# Shaping a nanobody against an antibiotic biosynthesis monooxygenase

How does a binder grip a surface made largely of charged groups, small side chains and exposed backbone? That was the problem posed by this site on an antibiotic biosynthesis monooxygenase from Pseudomonadota, where a helix ran through a loop into a strand. Polar groups like these are already comfortable in water, and a binder has to compensate for the water it displaces.

A script made changes to a nanobody, each on the running best. All structures and effects on binding described here were computed, and however believable, none was measured.

Target sequence: MAAGVILEVKAKPGTGDELVAFFRSILPETRAHDGCTSVETLRNSDDPDLVVVVEVWESREQYEKYLAWQRDRGTSARLIGRLAESPSIRHFELTDA

Starting nanobody: EVQLVESGGGLVQPGRSLTLSCAASGFTSDRHRDGWYRQAPGKQRELVAAIYEDATRYADSVKGRFTISRDNAKNSIYLQMNSLRPEDTALYYCARKYFLYLFGSITYWGQGTQVTVSS

Computed backbone of the complex, before any changes:
């Protein structure tokens, strides 16, 4: 079953540009992973340090395997080191609406 | 009208090499993943290798033996298969996935090229 993921992250004050550049550097790896259907990075128009990554995967299992891979490589730690607060990850299923 | 045409398959002995080629034509976009998949008789189609920009991924069973690459000027995708084994015998498909801005993707498939590894 297709899985949606919303990752919301708040950069340290004034570093939103660097956070977007970080995602630009790692998201090609995400798109190469088996099961990645879509990944888009959005920046809040009223708060340039707030970034949302919206993802669609063929299955939640494939997403979790990818996330474990990034954790094992230290990518997750590098992301967390750029943030002012803990990241928010929420999981969804796609509907036919 | 995206079309993908594979070539380079054939019958080879174990331990030998083959290069598969995939010529893509029609609409193009920079936001695409190219991949090679394979399907052996009675088995599900599996991803063998994928490339997006410079990022590559490989199935565990082919790591160190197979290399995916592409040539943007020729709009072509390649799979170098070294140290071939009988279990690599399958119909190999080229696939291109375009990432859409509306939270989706479209995947186009080639017709397949047969690789048979046998003594």
């Amino acid at each position: 079953m297709a899985a949606g993921v919303i990752l919301e992250v708040k950069a340290k004050p004034g570093t939103g540009d660097e956070l977007v550049a970080f995602f630009r550097s790692i998201l090609p790896e995400t798109r190469a992973h088996d099961g990645c259907t879509s990944v888009e990075t959005l920046r809040n128009s009223d708060d340039p340090d707030l970034v949302v990554v919206v993802e669609v995967w063929e299955s939640r299992e494939q997403y979790e395997k990818y996330l474990a891979w990034q954790r094992d490589r230290g990518t997750s730690a590098r992301l967390i080191g750029r943030l002012a607060e803990s990241p928010s990850i929420r999981h969804f299923e796609l509907t036919d609406a | 009208e995206v079309q993908l045409v594979e070539s380079g398959g054939g019958l080879v002995q174990p331990g030998r090499s083959l290069t598969l080629s995939c010529a893509a034509s029609g609409f193009t976009s920079d936001r695409h993943r190219d991949g090679w998949y394979r399907q052996a008789p009675g088995k599900q189609r599996e991803l063998v290798a994928a490339i997006y920009e410079d990022a590559t991924r490989y199935a565990d069973s082919v790591k160190g033996r197979f290399t995916i690459s592409r040539d943007n000027a020729k709009n072509s995708i390649y799979l170098q298969m070294n140290s071939l084994r009988p279990e690599d015998t399958a119909l190999y498909y080229c696939a291109r996935k375009y990432f859409l801005y509306l939270f989706g993707s479209i995947t186009y498939w080639g017709q397949g090229t047969q690789v048979t590894v046998s003594s």

Residues are numbered sequentially along each chain, without an antibody numbering scheme. In the starting model, the binder's CDR2 loop lay against the target helix around Pro28 and Ala32, while CDR3 followed the target from Cys36 into the strand. From CDR1, binder Arg31 formed a salt bridge with target Glu40, despite lying near the target's own positively charged Arg31.

Step 1. Tyr101Val, in the binder's CDR3, was predicted to be harmful. The tyrosine had only grazed target Glu40, and valine did the same, so the contacts did not explain the loss. Valine branches close to the backbone and may have restricted the loop's shape. Tyrosine stayed.

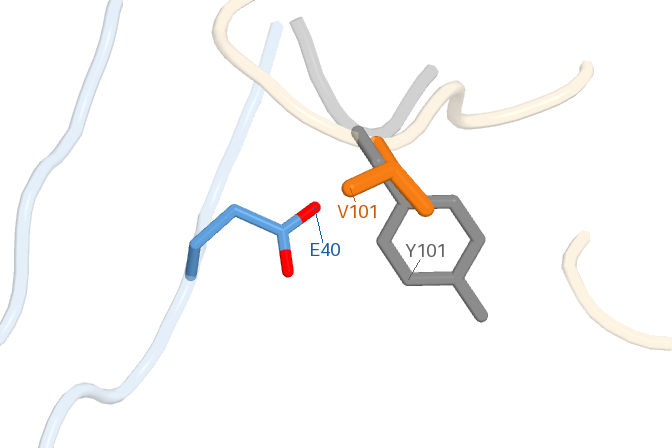
Tyr101Val beside target Glu40, with the old side chain in gray, the new one in orange and the target in blue. Here and below, any dashes link polar atoms that lie close in one sampled model; a bond that most other predictions lack is treated as absent in the text.

Step 2. Ser105Tyr, further along CDR3, was predicted to be very harmful. The small serine had rested against target Thr37, whereas with tyrosine the binder could not be placed reliably. There may have been too little room for a ring so near the strand, and the change was dropped.

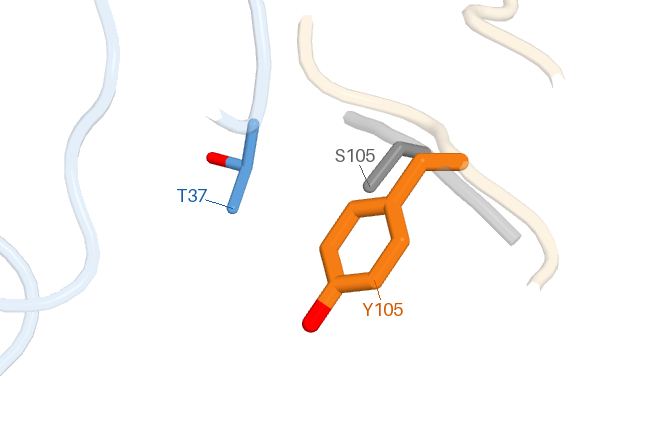
Ser105Tyr next to target Thr37.

Step 3. The prediction for Phe99Asp, also in CDR3, was severe harm. Phenylalanine had lain across target Arg31, Cys36, Thr37 and Ser38, spanning helix, loop and strand. The aspartate variant had no dependable docking arrangement. It probably gave up a broad nonpolar surface for a charge that was costly to bury.

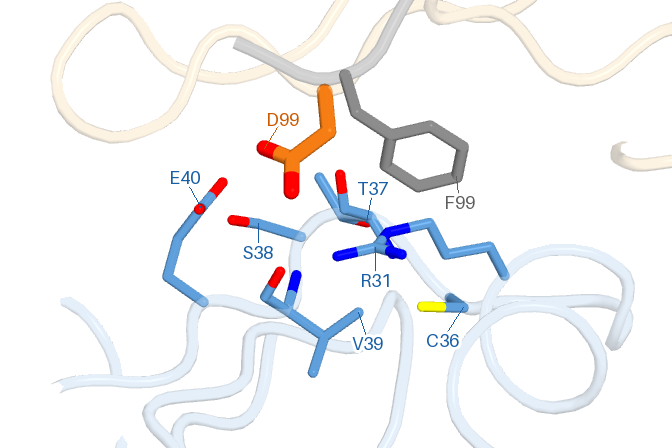
Phe99Asp laid onto the earlier design's pose, with target Arg31 and Cys36 through Glu40.

Step 4. In CDR1, Arg33Trp came out as harmful in the prediction. The arginine had leaned on target Ala32 and hydrogen-bonded to the backbone of target His33. Tryptophan still met Ala32 but bonded to that residue's backbone instead. A flexible, charged donor may have suited the end of this helix better than a rigid ring, and arginine was retained.

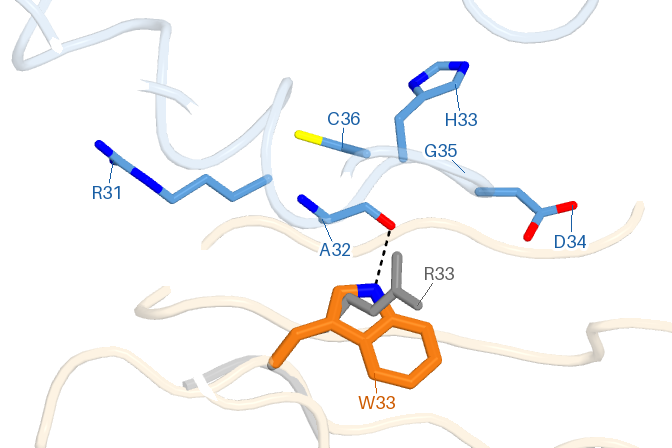
Arg33Trp alongside the target stretch from Arg31 to Cys36.

Step 5. Tyr52Leu, in CDR2, was predicted to do great harm. The tyrosine had covered Pro28, Arg31 and Ala32 on the target helix, and leucine left the binder's position uncertain. Being hydrophobic was apparently not enough here, perhaps because a branched side chain could not lie along the helix as a flat ring did.

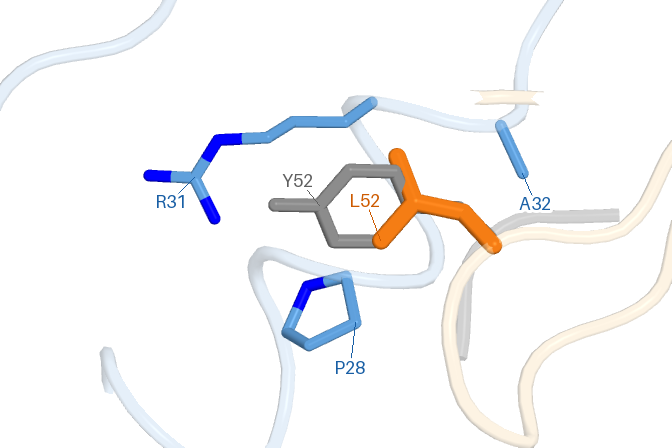
Tyr52Leu with target Pro28, Arg31 and Ala32.

Step 6. Phe99Trp enlarged the CDR3 ring and was predicted to be strongly harmful. Phenylalanine's fit against target Arg31 and Cys36 through Ser38 gave way to a complex too uncertain to interpret. Since tryptophan is also aromatic, size and shape seemed to matter at this position. The starting design remained the running best.

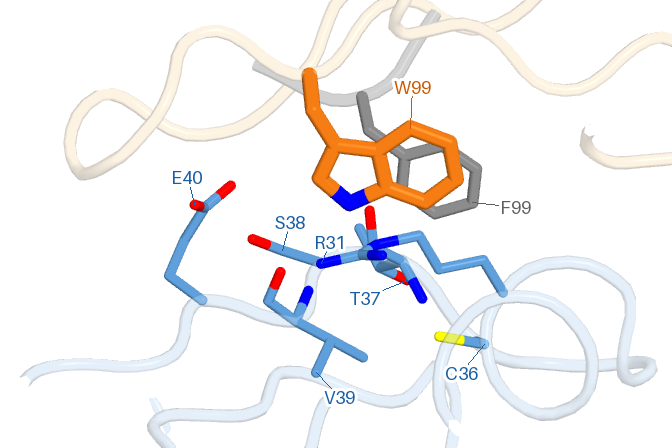
Phe99Trp among target Arg31, Cys36, Thr37, Ser38, Val39 and Glu40.

Step 7. Tyr101Gly removed a CDR3 side chain and was predicted to be helpful. Where tyrosine had skimmed target Glu40, glycine made a backbone hydrogen bond to target Ser38. Binder Leu102 also settled onto target Glu40 and Val54, while binder Phe103 left Val54. Glycine's conformational freedom probably let the loop fit the strand more closely. This variant became the running best.

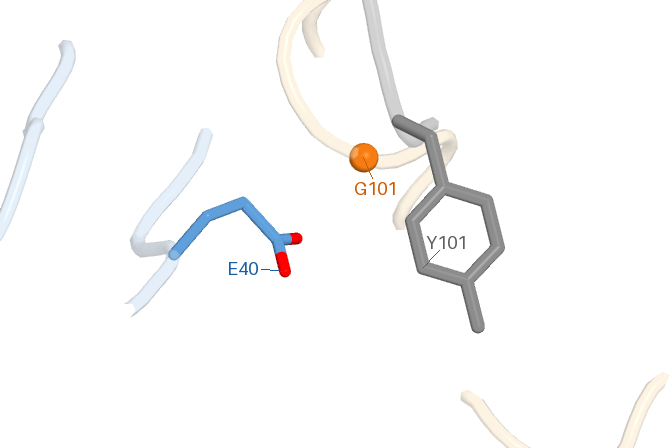
Tyr101Gly near target Glu40.

Step 8. With Tyr52Glu in CDR2, the predicted effect was very harmful. The ring that had rested on target Pro28, Arg31 and Ala32 was gone, and no trustworthy placement emerged. Glutamate might in principle pair with target Arg31, but any such attraction apparently could not replace the ring's packing.

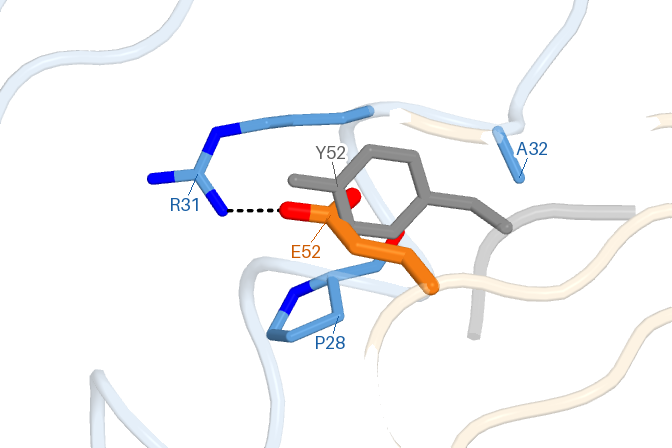
Tyr52Glu shown with target Pro28, Arg31 and Ala32.

Step 9. Arg57Phe, in CDR2, was predicted to be very helpful. In the running best, arginine had contacted target Ala32, His33 and Trp69 and hydrogen-bonded to His33. Phenylalanine gave up that bond and Trp69, and lay against target Ala32, His33 and Asp34. A rigid ring may have covered this turn without the cost of ordering and partly dehydrating an arginine. Phe57 was carried forward with Gly101.

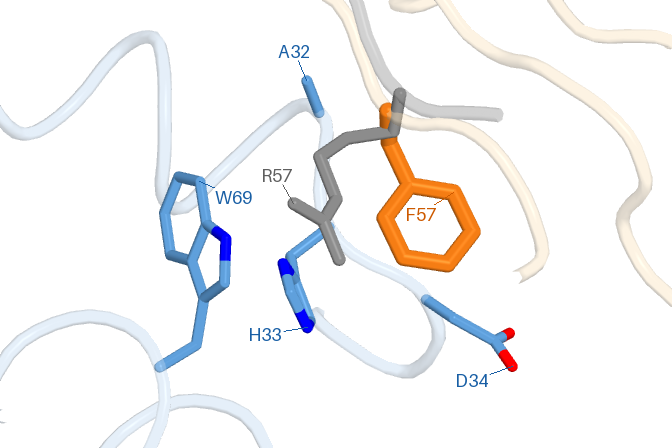
Arg57Phe with target Ala32, His33, Asp34 and Trp69.

Step 10. The CDR3 change Leu102Asn was modelled as harmful. Leucine had sat against target Glu40 and Val54, but the similarly sized, polar asparagine found no lasting partner. Binder Phe103 took over those contacts and made a backbone hydrogen bond to target Ser38. A salt bridge that the running best had by then formed between binder Glu53 and target Arg24 was lost. The rearrangement seemingly fell short of leucine's nonpolar fit, so leucine stayed.

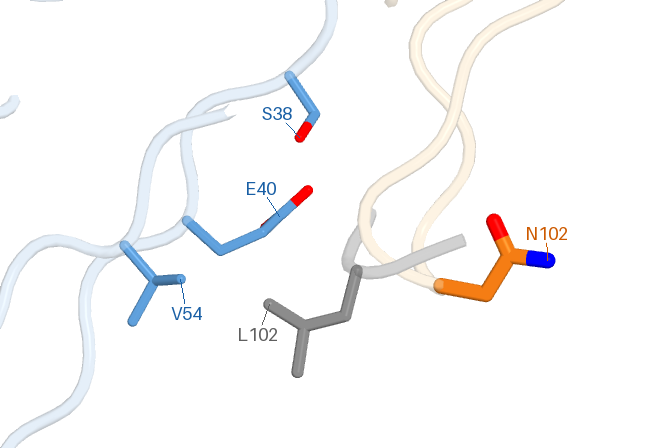
Leu102Asn beside target Ser38, Glu40 and Val54.

Step 11. Glu53Gln removed a charge from CDR2 and was predicted to be harmless, though no gain. Glutamine lost the salt bridge to target Arg24 and only brushed target Pro28, against which glutamate had packed. Elsewhere, binder Asp60 paired with target Lys65. Either the original bridge was worth little or the new one offset its loss. The running best kept glutamate.

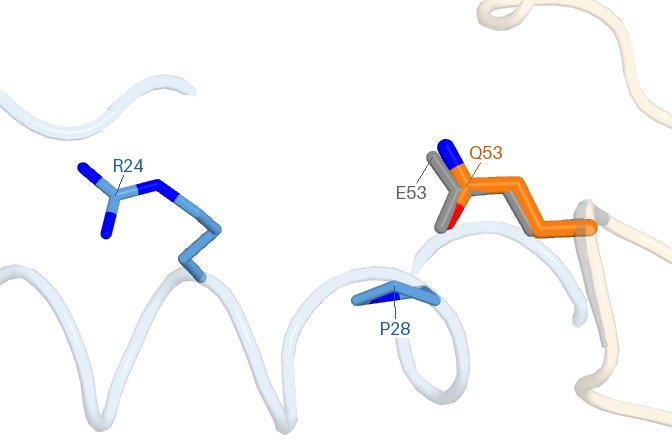
Glu53Gln with target Arg24 and Pro28.

Step 12. Adding a hydroxyl in CDR2 through Phe57Tyr made essentially no predicted difference. Tyrosine covered target Ala32, His33 and Asp34 just as phenylalanine had, which suggested that the shared ring did the work. Phe57 remained in place.

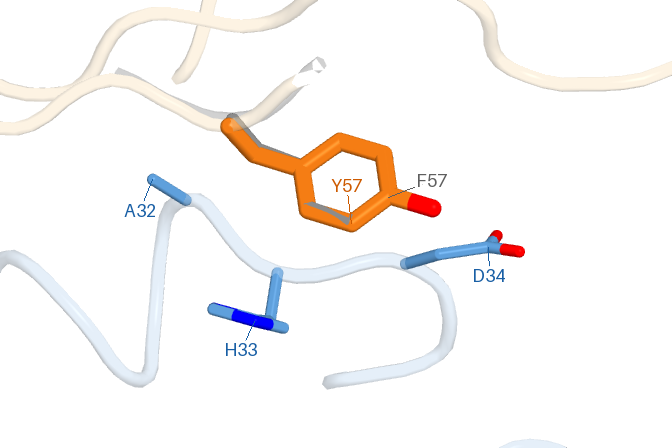
Phe57Tyr against target Ala32, His33 and Asp34.

Step 13. Tyr52Gly was predicted to be highly harmful. Glycine kept no consistent hold on the target where tyrosine had covered Pro28, Arg31 and Ala32, and neighbouring binder Glu53 lost its bridge to target Arg24. Together with the leucine and glutamate results, this pointed to the tyrosine as an anchor for CDR2.

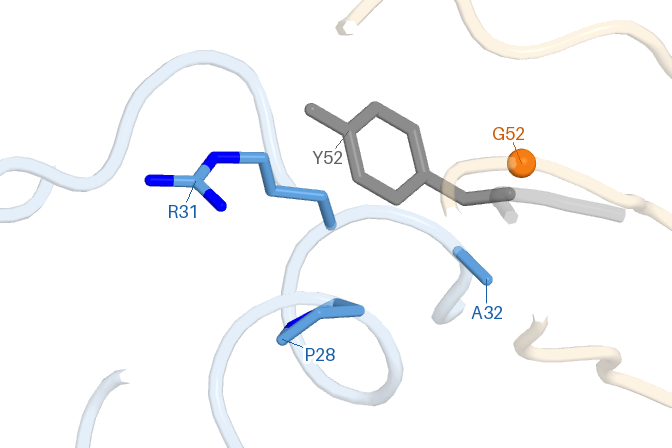
Tyr52Gly opposite target Pro28, Arg31 and Ala32.

Step 14. For Phe99Asn, the computed effect was very harmful. Asparagine touched target Ser38 and hydrogen-bonded to target Glu40, but lacked the ring's contacts with target Arg31, Cys36 and Thr37. The salt bridges from binder Arg31 to target Glu40 and from binder Glu53 to target Arg24 disappeared, as did a hydrogen bond from binder Ser105 to the backbone of target Thr37. The ring therefore seemed to help position the wider interface.

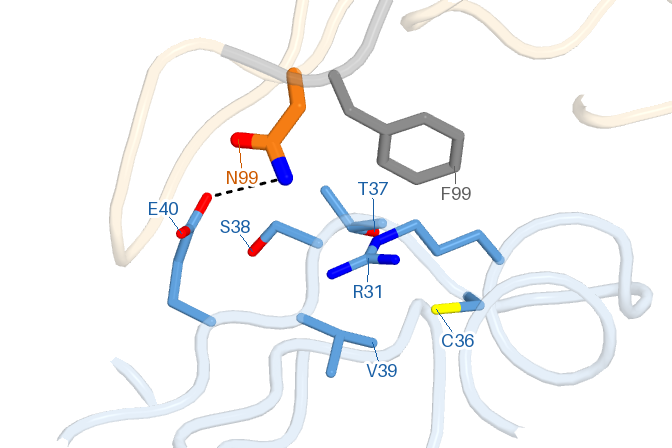
Phe99Asn with target Arg31 and the stretch from Cys36 to Glu40.

Step 15. Gly101His put a side chain back into CDR3 and was predicted to be harmful. The backbone hydrogen bond to target Ser38 gave way to a glancing contact with target Glu40. Binder Leu102 left Glu40, binder Phe103 moved onto target Glu40 and Val54, and binder Glu53 parted from target Arg24. Much of step 7 was thus undone, supporting the idea that this loop fitted best with no side chain here.

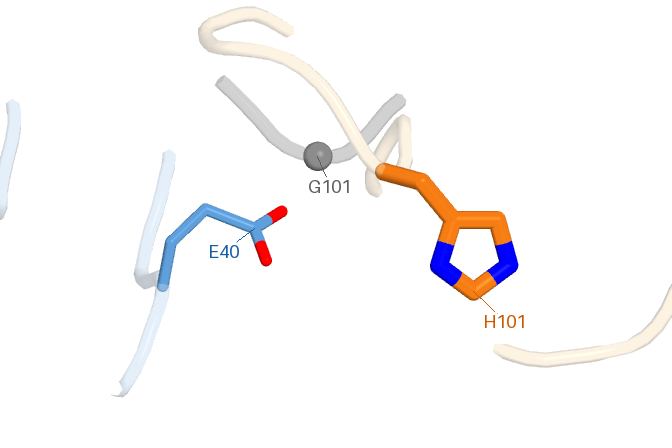
Gly101His next to target Glu40.

Step 16. At the base of CDR3, Lys97Leu was predicted to be harmless but no better. Lysine had hydrogen-bonded to the backbone of target Cys36, a residue that leucine only just reached. Binder Arg33 gained hydrogen bonds to the backbone of target Arg31 and Cys36, possibly compensating. Meanwhile binder Glu53 lost target Arg24, and binder Phe57 lost target Ala32. Lysine was kept.

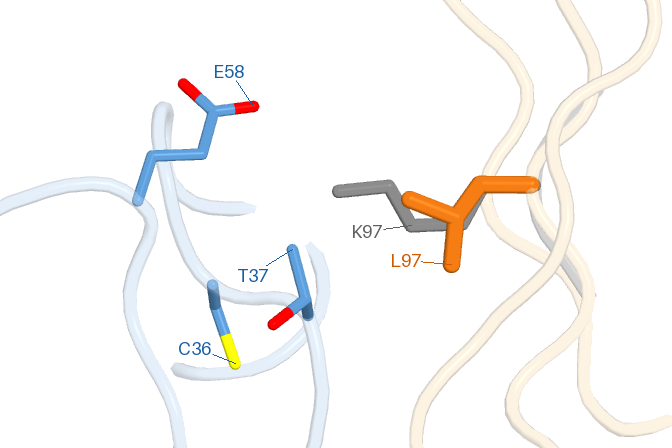
Lys97Leu with target Cys36, Thr37 and Glu58.

Step 17. Lys97Val, at the same position, was harmful according to the prediction. Valine lost lysine's bond to target Cys36 and made no persistent contact of its own. The gains at binder Arg33 and losses at binder Glu53 and Phe57 matched those seen with leucine, so they could not explain the difference. Valine's shorter reach or its branching near the backbone may have been responsible.

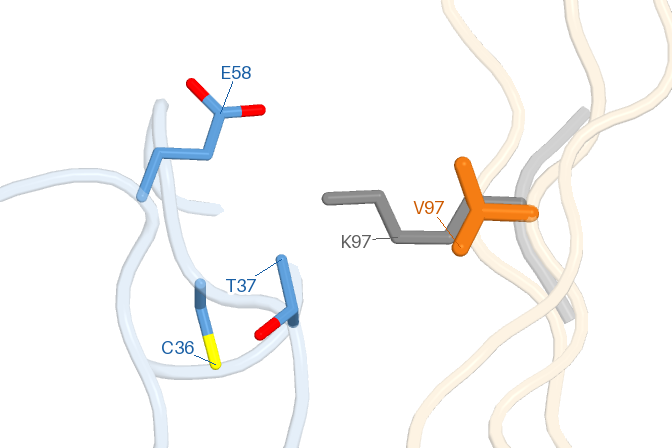
Lys97Val near target Cys36, Thr37 and Glu58.

Step 18. Glu53Asp shortened the acidic CDR2 side chain, with a neutral predicted effect. Aspartate made no salt bridge to target Arg24, and glutamate's packing against target Pro28 dwindled to a light touch. No replacement bridge appeared this time, which suggested that the pairing with Arg24 contributed little. The running best was unchanged.

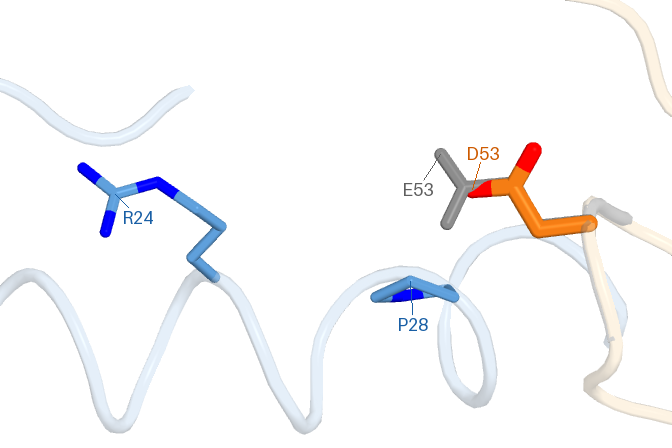
Glu53Asp beside target Arg24 and Pro28.

The best design overall was the one reached in step 9, carrying Tyr101Gly and Arg57Phe. It was predicted to be far better than the starting nanobody, and its interface was modelled with confidence.

Final nanobody: EVQLVESGGGLVQPGRSLTLSCAASGFTSDRHRDGWYRQAPGKQRELVAAIYEDATFYADSVKGRFTISRDNAKNSIYLQMNSLRPEDTALYYCARKYFLGLFGSITYWGQGTQVTVSS

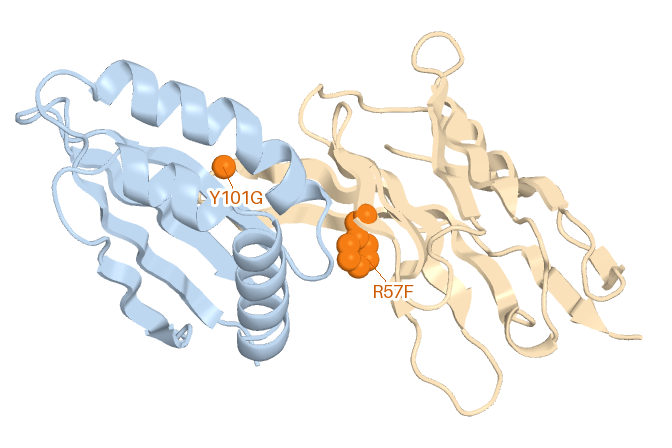
The whole final complex, with the target in pale blue, the binder in pale orange and the changes Tyr101Gly and Arg57Phe as orange spheres.

What did this target want from a binder? The predictions favored well-fitted aromatic rings over its helix and adjoining loop. Binder Tyr52 on target Pro28, Arg31 and Ala32, and binder Phe99 between target Arg31 and the strand, appeared to carry the interface, since every replacement tried was very harmful. At binder position 57, phenylalanine served far better than arginine over target Ala32 through Asp34, and tyrosine did about as well.

Along the strand, the predictions favored glycine at binder position 101, allowing a backbone bond to target Ser38, with nonpolar leucine at 102 over target Glu40 and Val54 and small serine at 105. Arginine was preferred to tryptophan at binder position 33. There was more latitude at binder position 53, which accepted glutamate, glutamine or aspartate, and at 97, which accepted lysine or leucine but not valine.

The changes to avoid, on these predictions, were removing the binder's rings at 52 and 99, enlarging the one at 99, adding bulk at 101 or 105, and making 102 polar. Despite the site's many charges, close shape matching seemed to count for more than an extra salt bridge.